# Changing a minibinder against bacterial phospholipase D

The starting design is a 63-residue minibinder whose strands and loops rest against a helix and neighboring strands of bacterial phospholipase D. Every structure and binding outcome here is predicted by computation, not measured in a laboratory.

Target sequence: MKNLATWLLAAAFTTAALPAFAVEPSVQVGYSPEGSARVLVLSAIDSAKTSIRMMAYSFTAPDIMKALVAAKKRGVDVKIVIDERGNTGRASIAAMNYIANSGIPLRTDSDFPIQHDKVIIVDNVTVETGSFNFTKAAETKNSENAVVIWNMPKLAESFLEHWQDRWNRGRDYRSSY

Starting binder: MEISLKEFKKRYKIEDNAKPKKGQAYRIFRPDGTPAGILQVTLSGEWYVFDITIQQFYKVIKD

Here is the predicted structure of the unmutated complex.
Amino acid sequence: MKNLATWLLAAAFTTAALPAFAVEPSVQVGYSPEGSARVLVLSAIDSAKTSIRMMAYSFTAPDIMKALVAAKKRGVDVKIVIDERGNTGRASIAAMNYIANSGIPLRTDSDFPIQHDKVIIVDNVTVETGSFNFTKAAETKNSENAVVIWNMPKLAESFLEHWQDRWNRGRDYRSSY
Amino acid sequence: MEISLKEFKKRYKIEDNAKPKKGQAYRIFRPDGTPAGILQVTLSGEWYVFDITIQQFYKVIKD
Repeated sequence: MKNLATWLLAAAFTTAALPAFAVEPSVQVGYSPEGSARVLVLSAIDSAKTSIRMMAYSFTAPDIMKALVAAKKRGVDVKIVIDERGNTGRASIAAMNYIANSGIPLRTDSDFPIQHDKVIIVDNVTVETGSFNFTKAAETKNSENAVVIWNMPKLAESFLEHWQDRWNRGRDYRSSY
Repeated sequence: MEISLKEFKKRYKIEDNAKPKKGQAYRIFRPDGTPAGILQVTLSGEWYVFDITIQQFYKVIKD
């Protein structure tokens, strides 16, 4: 029975944590349209204590935008780089303006045909990735998968280098009102 | 790790006061409204919690 194999990794954390230093990595998966992908993505954002670095293609979902702003209000250092051409519609502009108006640094990247990444890096140790665009359709309509890899610093560092490169190519977004 | 259903209800509120269904997942919150993590209900009806603050997994033992 492997329904909670990730639980054995977490439970091993408690038994192996007599070495007082290691938080055990674990992996969770969620799916759409069943709802677990949405919950998992939101929970990754909610867990943030120090930083969020995010890459996106379509960037529209109101509940995800609210979670990002809530993280900013908690004092989390949030920075986001999204695809330029995939975010010209009204729903994207509303989301982008909401994010920018909250004081979250937001950039758009046009150096590729599509910046198709859907990644959230949390506290430099946790990575969310998968098929899930940050859209209402990905939450409730599309067939999606989302994976959170908790507490894997070397993996998070690799994703952060990738994020940093795309951020450096990006242009600052200013709210259009 | 394990917690009773009574302890679960003391620590957490389920998103929108939803009644949990098999095969579904829910955001859970602390009583003060701050996000607390995930409740996952398996296809067999078992409840599992991941608390994002302390990064702990619990199986919920029904009374």

Binder Ala25, Pro35, Ile38 and Ile52 lie along the target helix, while Glu15 and Arg27 form salt bridges with target Arg38 and Asp46, respectively. Nearby, binder Phe50 meets target Trp150. Every change is made in the binder, starting from the best design so far, called the current lead.

## Trial 1: proline 35 to isoleucine

Pro35, in a loop, rests against target Asp46. How does isoleucine rate as a replacement?

Result: Harmful to predicted binding, most likely. No reliable binding pose emerges. Proline's rigid ring may help shape this loop.

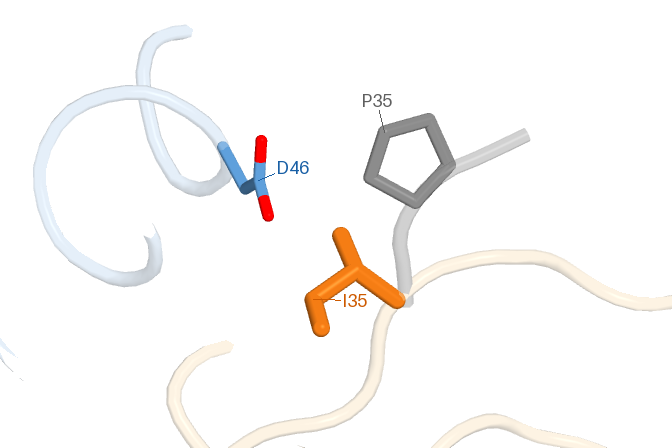
Proline 35 to isoleucine beside target Asp46, with the old side chain gray, the new one orange and target residues blue. Each close-up shows one of several predicted models, with close polar atoms joined by dashes; the description keeps to bonds found in a majority of the models.

## Trial 2: asparagine 17 to lysine, tyrosine 48 to phenylalanine

Neither loop residue Asn17 nor Tyr48, on strand 4, touches the target consistently. What happens to binding with both changes?

Result: Predicted binding is roughly unchanged, and neither is kept. The new residues also lack lasting contacts, which probably explains the tie.

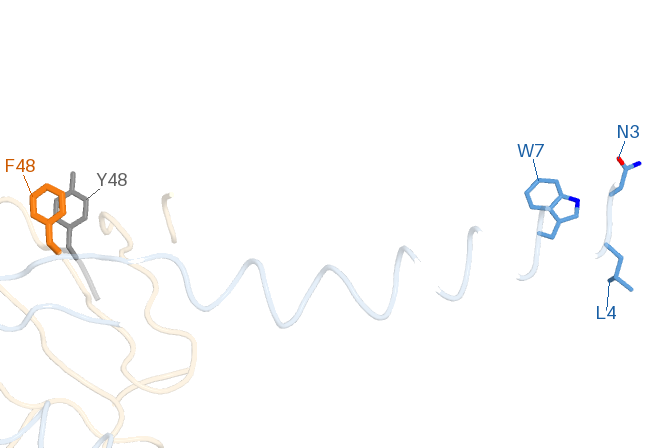
Tyrosine 48 to phenylalanine, with target Asn3, Leu4 and Trp7.

## Trial 3: glycine 37 to histidine, phenylalanine 57 to leucine

Gly37, on strand 3, grazes target Ser43, and Phe57, on strand 5, leans on target Gln28. Would this variant bind better or worse?

Result: Worse, the prediction suggests. The binder cannot be placed reliably, and this trial alone cannot separate the two changes.

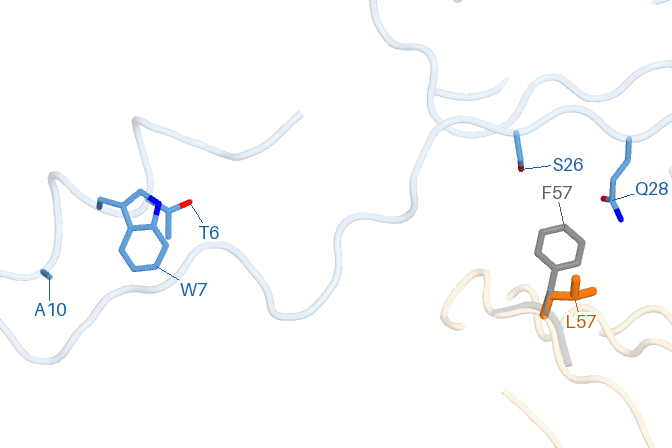
Phenylalanine 57 to leucine, with target Trp7, Ser26 and Gln28.

## Trial 4: phenylalanine 57 to leucine

Now only Phe57, beside target Gln28, changes. How does this variant compare with the current lead?

Result: It is predicted to bind about as well, and is not kept. Leu57 loses the contact, which seems dispensable. That implicates histidine 37 in trial 3, perhaps because it crowds a spot where glycine fits.

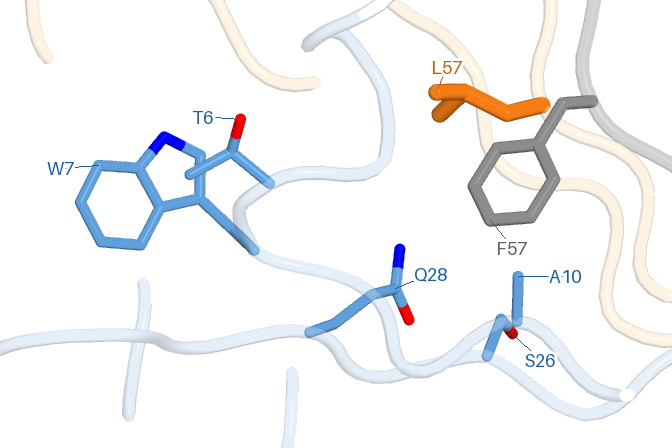
Phenylalanine 57 to leucine, with target Thr6, Trp7, Ala10, Ser26 and Gln28.

## Trial 5: isoleucine 52 to phenylalanine, phenylalanine 57 to asparagine

Loop residue Ile52 touches target Asp46 and Ser47, while Phe57 meets target Gln28. Would swapping in this variant improve binding?

Result: Yes, a predicted improvement, and it becomes the current lead. Phe52 keeps both contacts and adds target Ser43 and Trp150, whereas Asn57 has no steady partner. A ring spanning helix and strand plausibly helps, though neither change is tested alone.

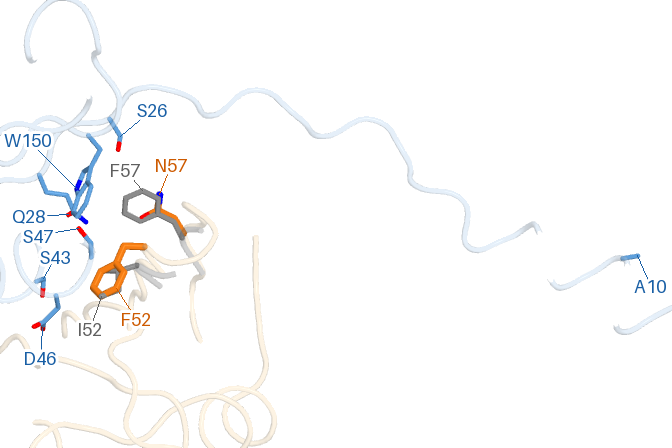
Isoleucine 52 to phenylalanine and phenylalanine 57 to asparagine, with target Gln28, Ser43, Asp46, Ser47 and Trp150.

## Trial 6: glutamine 55 to arginine

Gln55, on strand 5, touches target Val23 and hydrogen-bonds to target Asn151. Can the arginine variant out-bind the current lead?

Result: No, it is predicted to fall short. Arg55 touches both residues without the hydrogen bond, and binder Ile38 loses target Val39. Glutamine's neutral amide probably pairs better with asparagine.

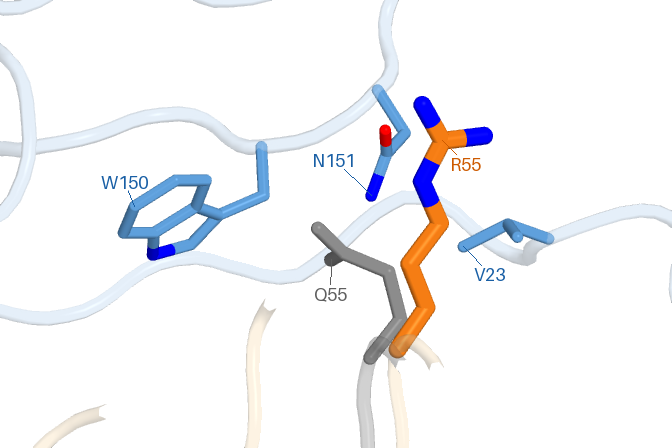
Glutamine 55 to arginine, with target Val23, Trp150 and Asn151.

## Trial 7: phenylalanine 52 to asparagine, glutamine 55 to leucine

Phe52 spans the target's helix and Trp150, and Gln55 bonds to target Asn151. How does this pair rate?

Result: Most likely harmful, by prediction. Asn52 hydrogen-bonds to target Ser43 and touches Trp150 but leaves Asp46 and Ser47. Leu55 meets target Val23 and Trp150 without a hydrogen bond, and binder Glu15 loses its salt bridge. The new contacts apparently cannot repay the losses.

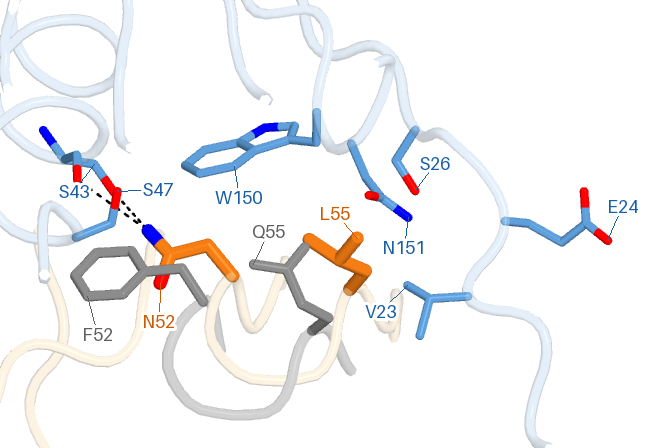
Phenylalanine 52 to asparagine and glutamine 55 to leucine, with target Val23, Ser43, Trp150 and Asn151.

## Trial 8: glutamate 15 to glutamine, phenylalanine 52 to asparagine

Loop residue Glu15 pairs with target Arg38, and Phe52 covers target Ser43, Asp46, Ser47 and Trp150. What happens if both become amides?

Result: Predicted binding gets much weaker, with no dependable pose. Removing a charge and a broad ring together may loosen two anchors.

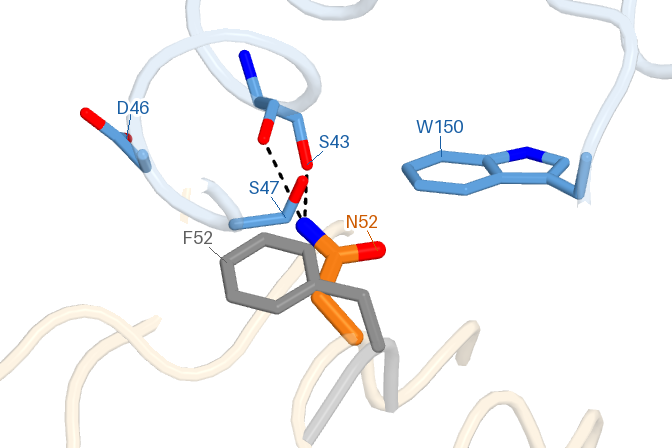
Phenylalanine 52 to asparagine, with target Ser43, Asp46, Ser47 and Trp150.

## Trial 9: glutamate 15 to phenylalanine, phenylalanine 52 to aspartate

Again Glu15 starts beside target Arg38, and Phe52 between the target's helix and Trp150. Would binding be better or worse?

Result: Far worse, as modelled, and the pose is uncertain. Phenylalanine cannot form the salt bridge, and Asp52 may repel target Asp46.

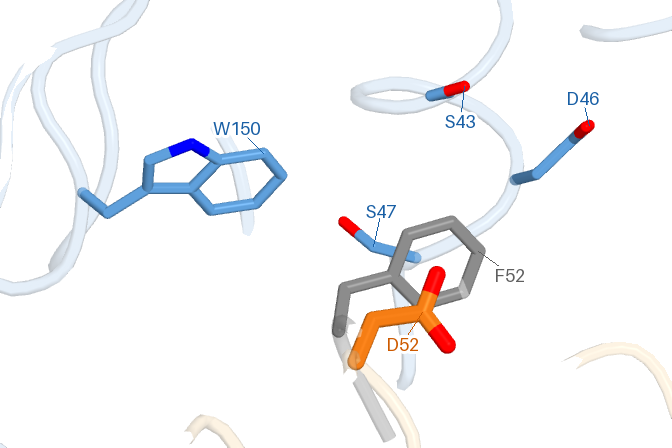
Phenylalanine 52 to aspartate, with target Ser43, Asp46, Ser47 and Trp150.

## Trial 10: glutamine 24 to histidine, phenylalanine 52 to valine

Gln24, on strand 2, brushes target Glu34, while Phe52 reaches from the helix to target Trp150. How does this variant compare?

Result: It is expected to bind more weakly than the current lead. His24 stays peripheral, and Val52 keeps the helix contacts but misses target Trp150. Valine may be too short, although its effect is not isolated.

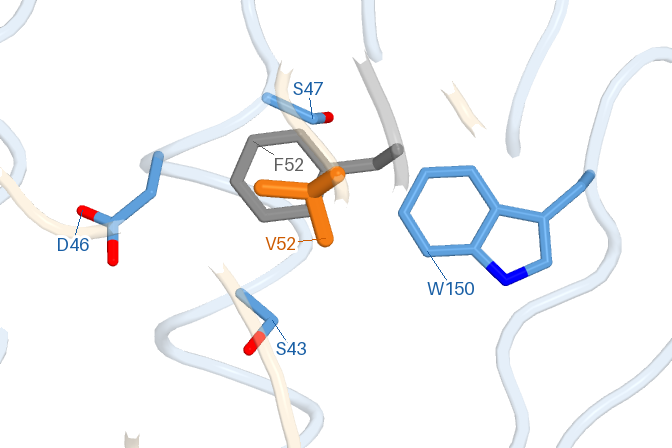
Phenylalanine 52 to valine, with target Ser43, Asp46, Ser47 and Trp150.

## Trial 11: arginine 27 to valine, phenylalanine 50 to arginine

Arg27, on strand 2, pairs with target Asp46 and touches Leu42, close to the target's like-charged Arg38. Phe50, on strand 4, contacts target Gln28 and Trp150. Would this swap improve binding?

Result: No, a large predicted setback, with no trustworthy pose. Losing the salt bridge and aromatic packing probably outweighs any relief from charge repulsion.

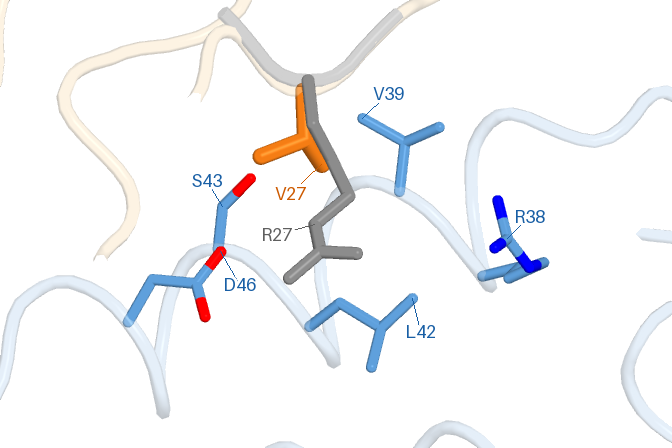
Arginine 27 to valine, laid onto the earlier design's pose, with target Arg38, Leu42 and Asp46.

## Trial 12: tyrosine 26 to valine, threonine 53 to glutamate

Tyr26, on strand 2, skims target Val39, and loop residue Thr53 just reaches target Lys49. Can this variant out-bind the current lead?

Result: No, its computed binding falls short. Glu53 gains a salt bridge to target Lys49, but binder Glu15 loses its own. Val26 remains marginal, so tyrosine may matter by supporting the binder's fold.

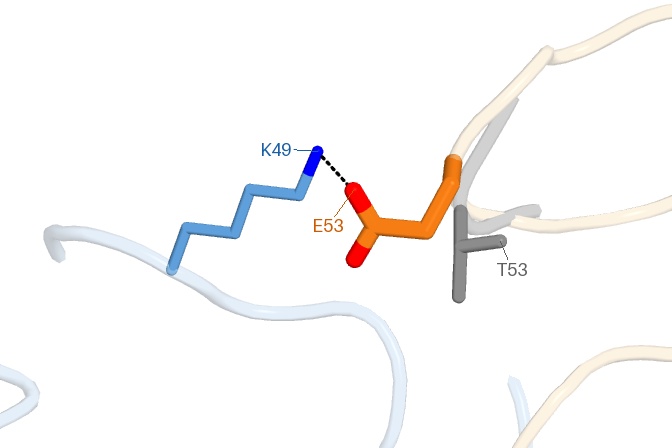
Threonine 53 to glutamate, with target Lys49.

## Trial 13: proline 35 to leucine

Pro35 still sits against target Asp46. How does leucine rate here?

Result: Very harmful, according to the prediction, which finds no convincing pose. As with isoleucine, a larger hydrophobic side chain seems unable to replace proline's backbone constraint.

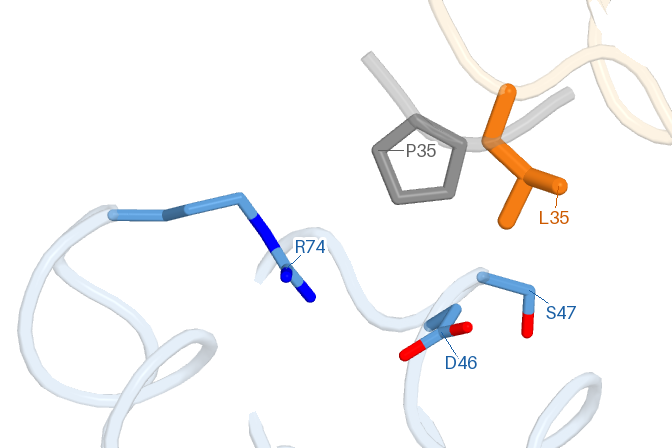
Proline 35 to leucine, with target Asp46, Ser47 and Arg74.

## Trial 14: glutamate 15 to aspartate, glutamine 55 to lysine

Glu15 pairs with target Arg38, and Gln55 with target Asn151. What happens with these replacements?

Result: Modelled binding weakens. Asp15 loses the salt bridge, probably for lack of reach, and Lys55 touches target Val23 and Asn151 without hydrogen bonding. A new bond from binder Gln40 to the backbone of target Val29 apparently does not compensate.

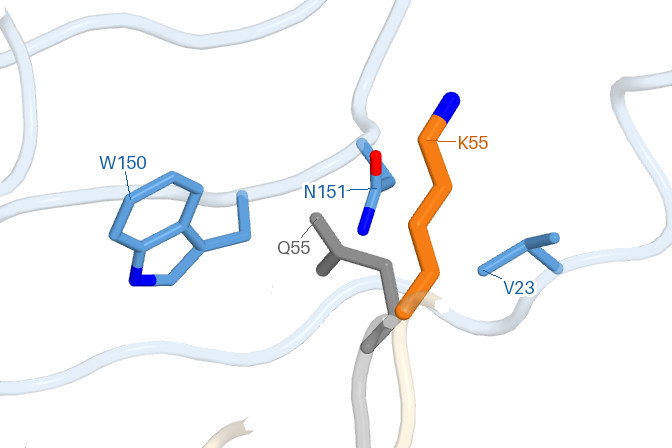
Glutamine 55 to lysine, with target Val23, Trp150 and Asn151.

## Trial 15: alanine 25 to methionine

Ala25, on strand 2, contacts target Ser36 and Val39. Would binding be better or worse with methionine?

Result: Far better, as predicted, and this becomes the current lead. Met25 keeps both contacts and adds target Leu40. Its flexible, nonpolar chain probably fills space beside the helix, outweighing the contacts that binder Ile38 and Phe50 lose with target Val39 and Gln28.

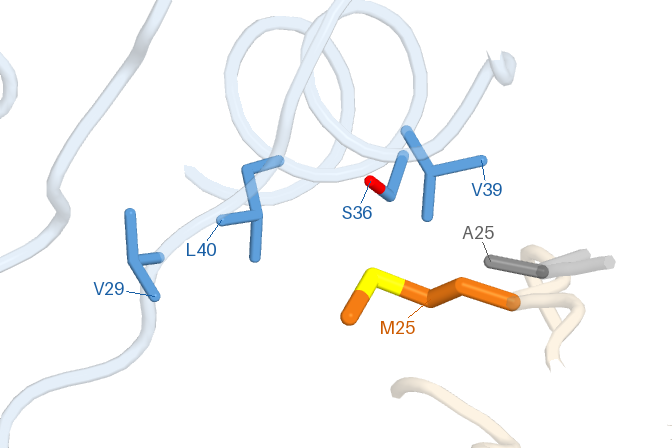
Alanine 25 to methionine, with target Val29, Ser36, Val39 and Leu40.

## Trial 16: methionine 25 to tyrosine, proline 35 to arginine

Met25 lies against target Ser36, Val39 and Leu40, and Pro35 against target Asp46. How does this variant compare with the current lead?

Result: It is predicted to bind much more weakly. Tyr25 keeps those contacts and hydrogen-bonds to the backbone of target Val29. Arg35 pairs with target Asp46 but approaches target Arg74, and binder Glu15 loses its salt bridge. Repulsion, a looser loop or tyrosine's bulk could each contribute.

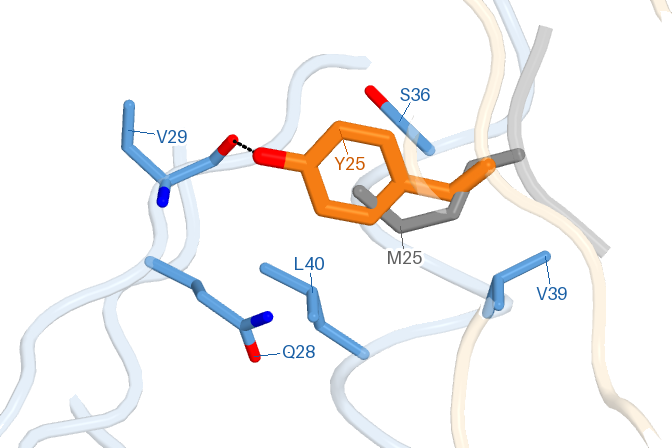
Methionine 25 to tyrosine, with target Val29, Ser36, Val39 and Leu40.

## Trial 17: threonine 53 to aspartate, isoleucine 54 to threonine

In the current lead, neither loop residue holds a steady target contact. Would swapping in this variant improve binding?

Result: Yes, a predicted improvement, and both changes are kept. Asp53 forms a salt bridge with target Lys49, while Thr54 finds no lasting partner. The charge pair is a plausible reason, but it is not isolated, and a similar bridge accompanies a setback in trial 12.

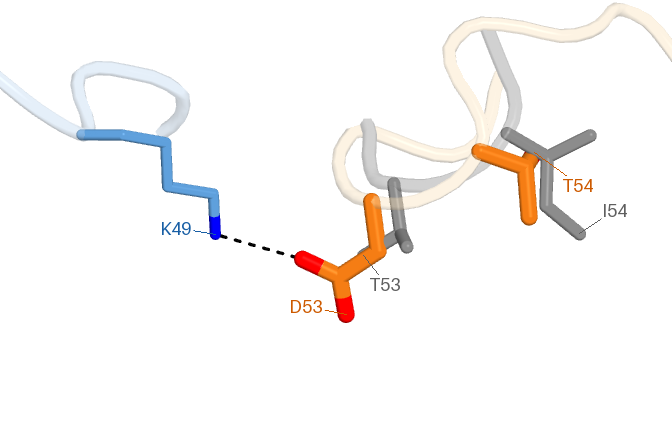
Threonine 53 to aspartate and isoleucine 54 to threonine, with target Lys49.

## What this target wants from a binder

The best design comes from trial 17 and is predicted to bind far better than the start, with a confidently modelled interface. Its new residues are Met25, Phe52, Asp53, Thr54 and Asn57.

Final binder: MEISLKEFKKRYKIEDNAKPKKGQMYRIFRPDGTPAGILQVTLSGEWYVFDFDTQQNYKVIKD

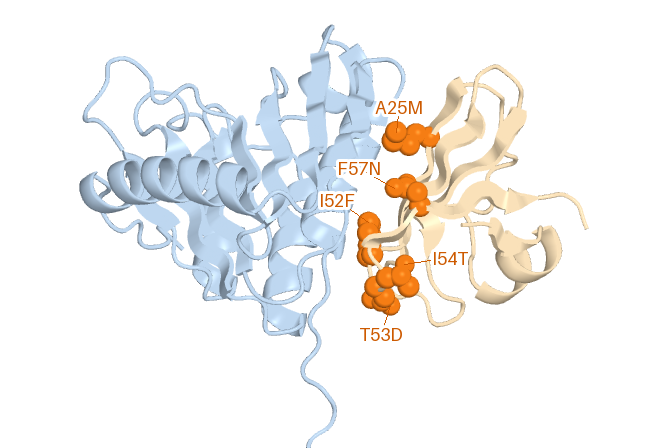
The final complex, with the target pale blue, the binder pale orange and side chains that differ from the start as orange spheres.

The predictions favor nonpolar packing along the target helix: methionine at binder position 25 reaching target Leu40, the clearest single gain, and an aromatic ring at 52 reaching target Trp150, alongside binder Ile38 and Phe50. Around these, they favor binder Glu15, Arg27 and Asp53 opposite target Arg38, Asp46 and Lys49, and the amide of binder Gln55 opposite target Asn151. Much of this evidence comes from paired changes.

Binder position 57 appears tolerant. The predictions disfavor replacing Pro35 or Gln55, adding bulk at 37, putting a small or polar residue at 52, and shortening or neutralizing Glu15. They also caution against gaining a new hydrogen bond or salt bridge at the cost of an existing one.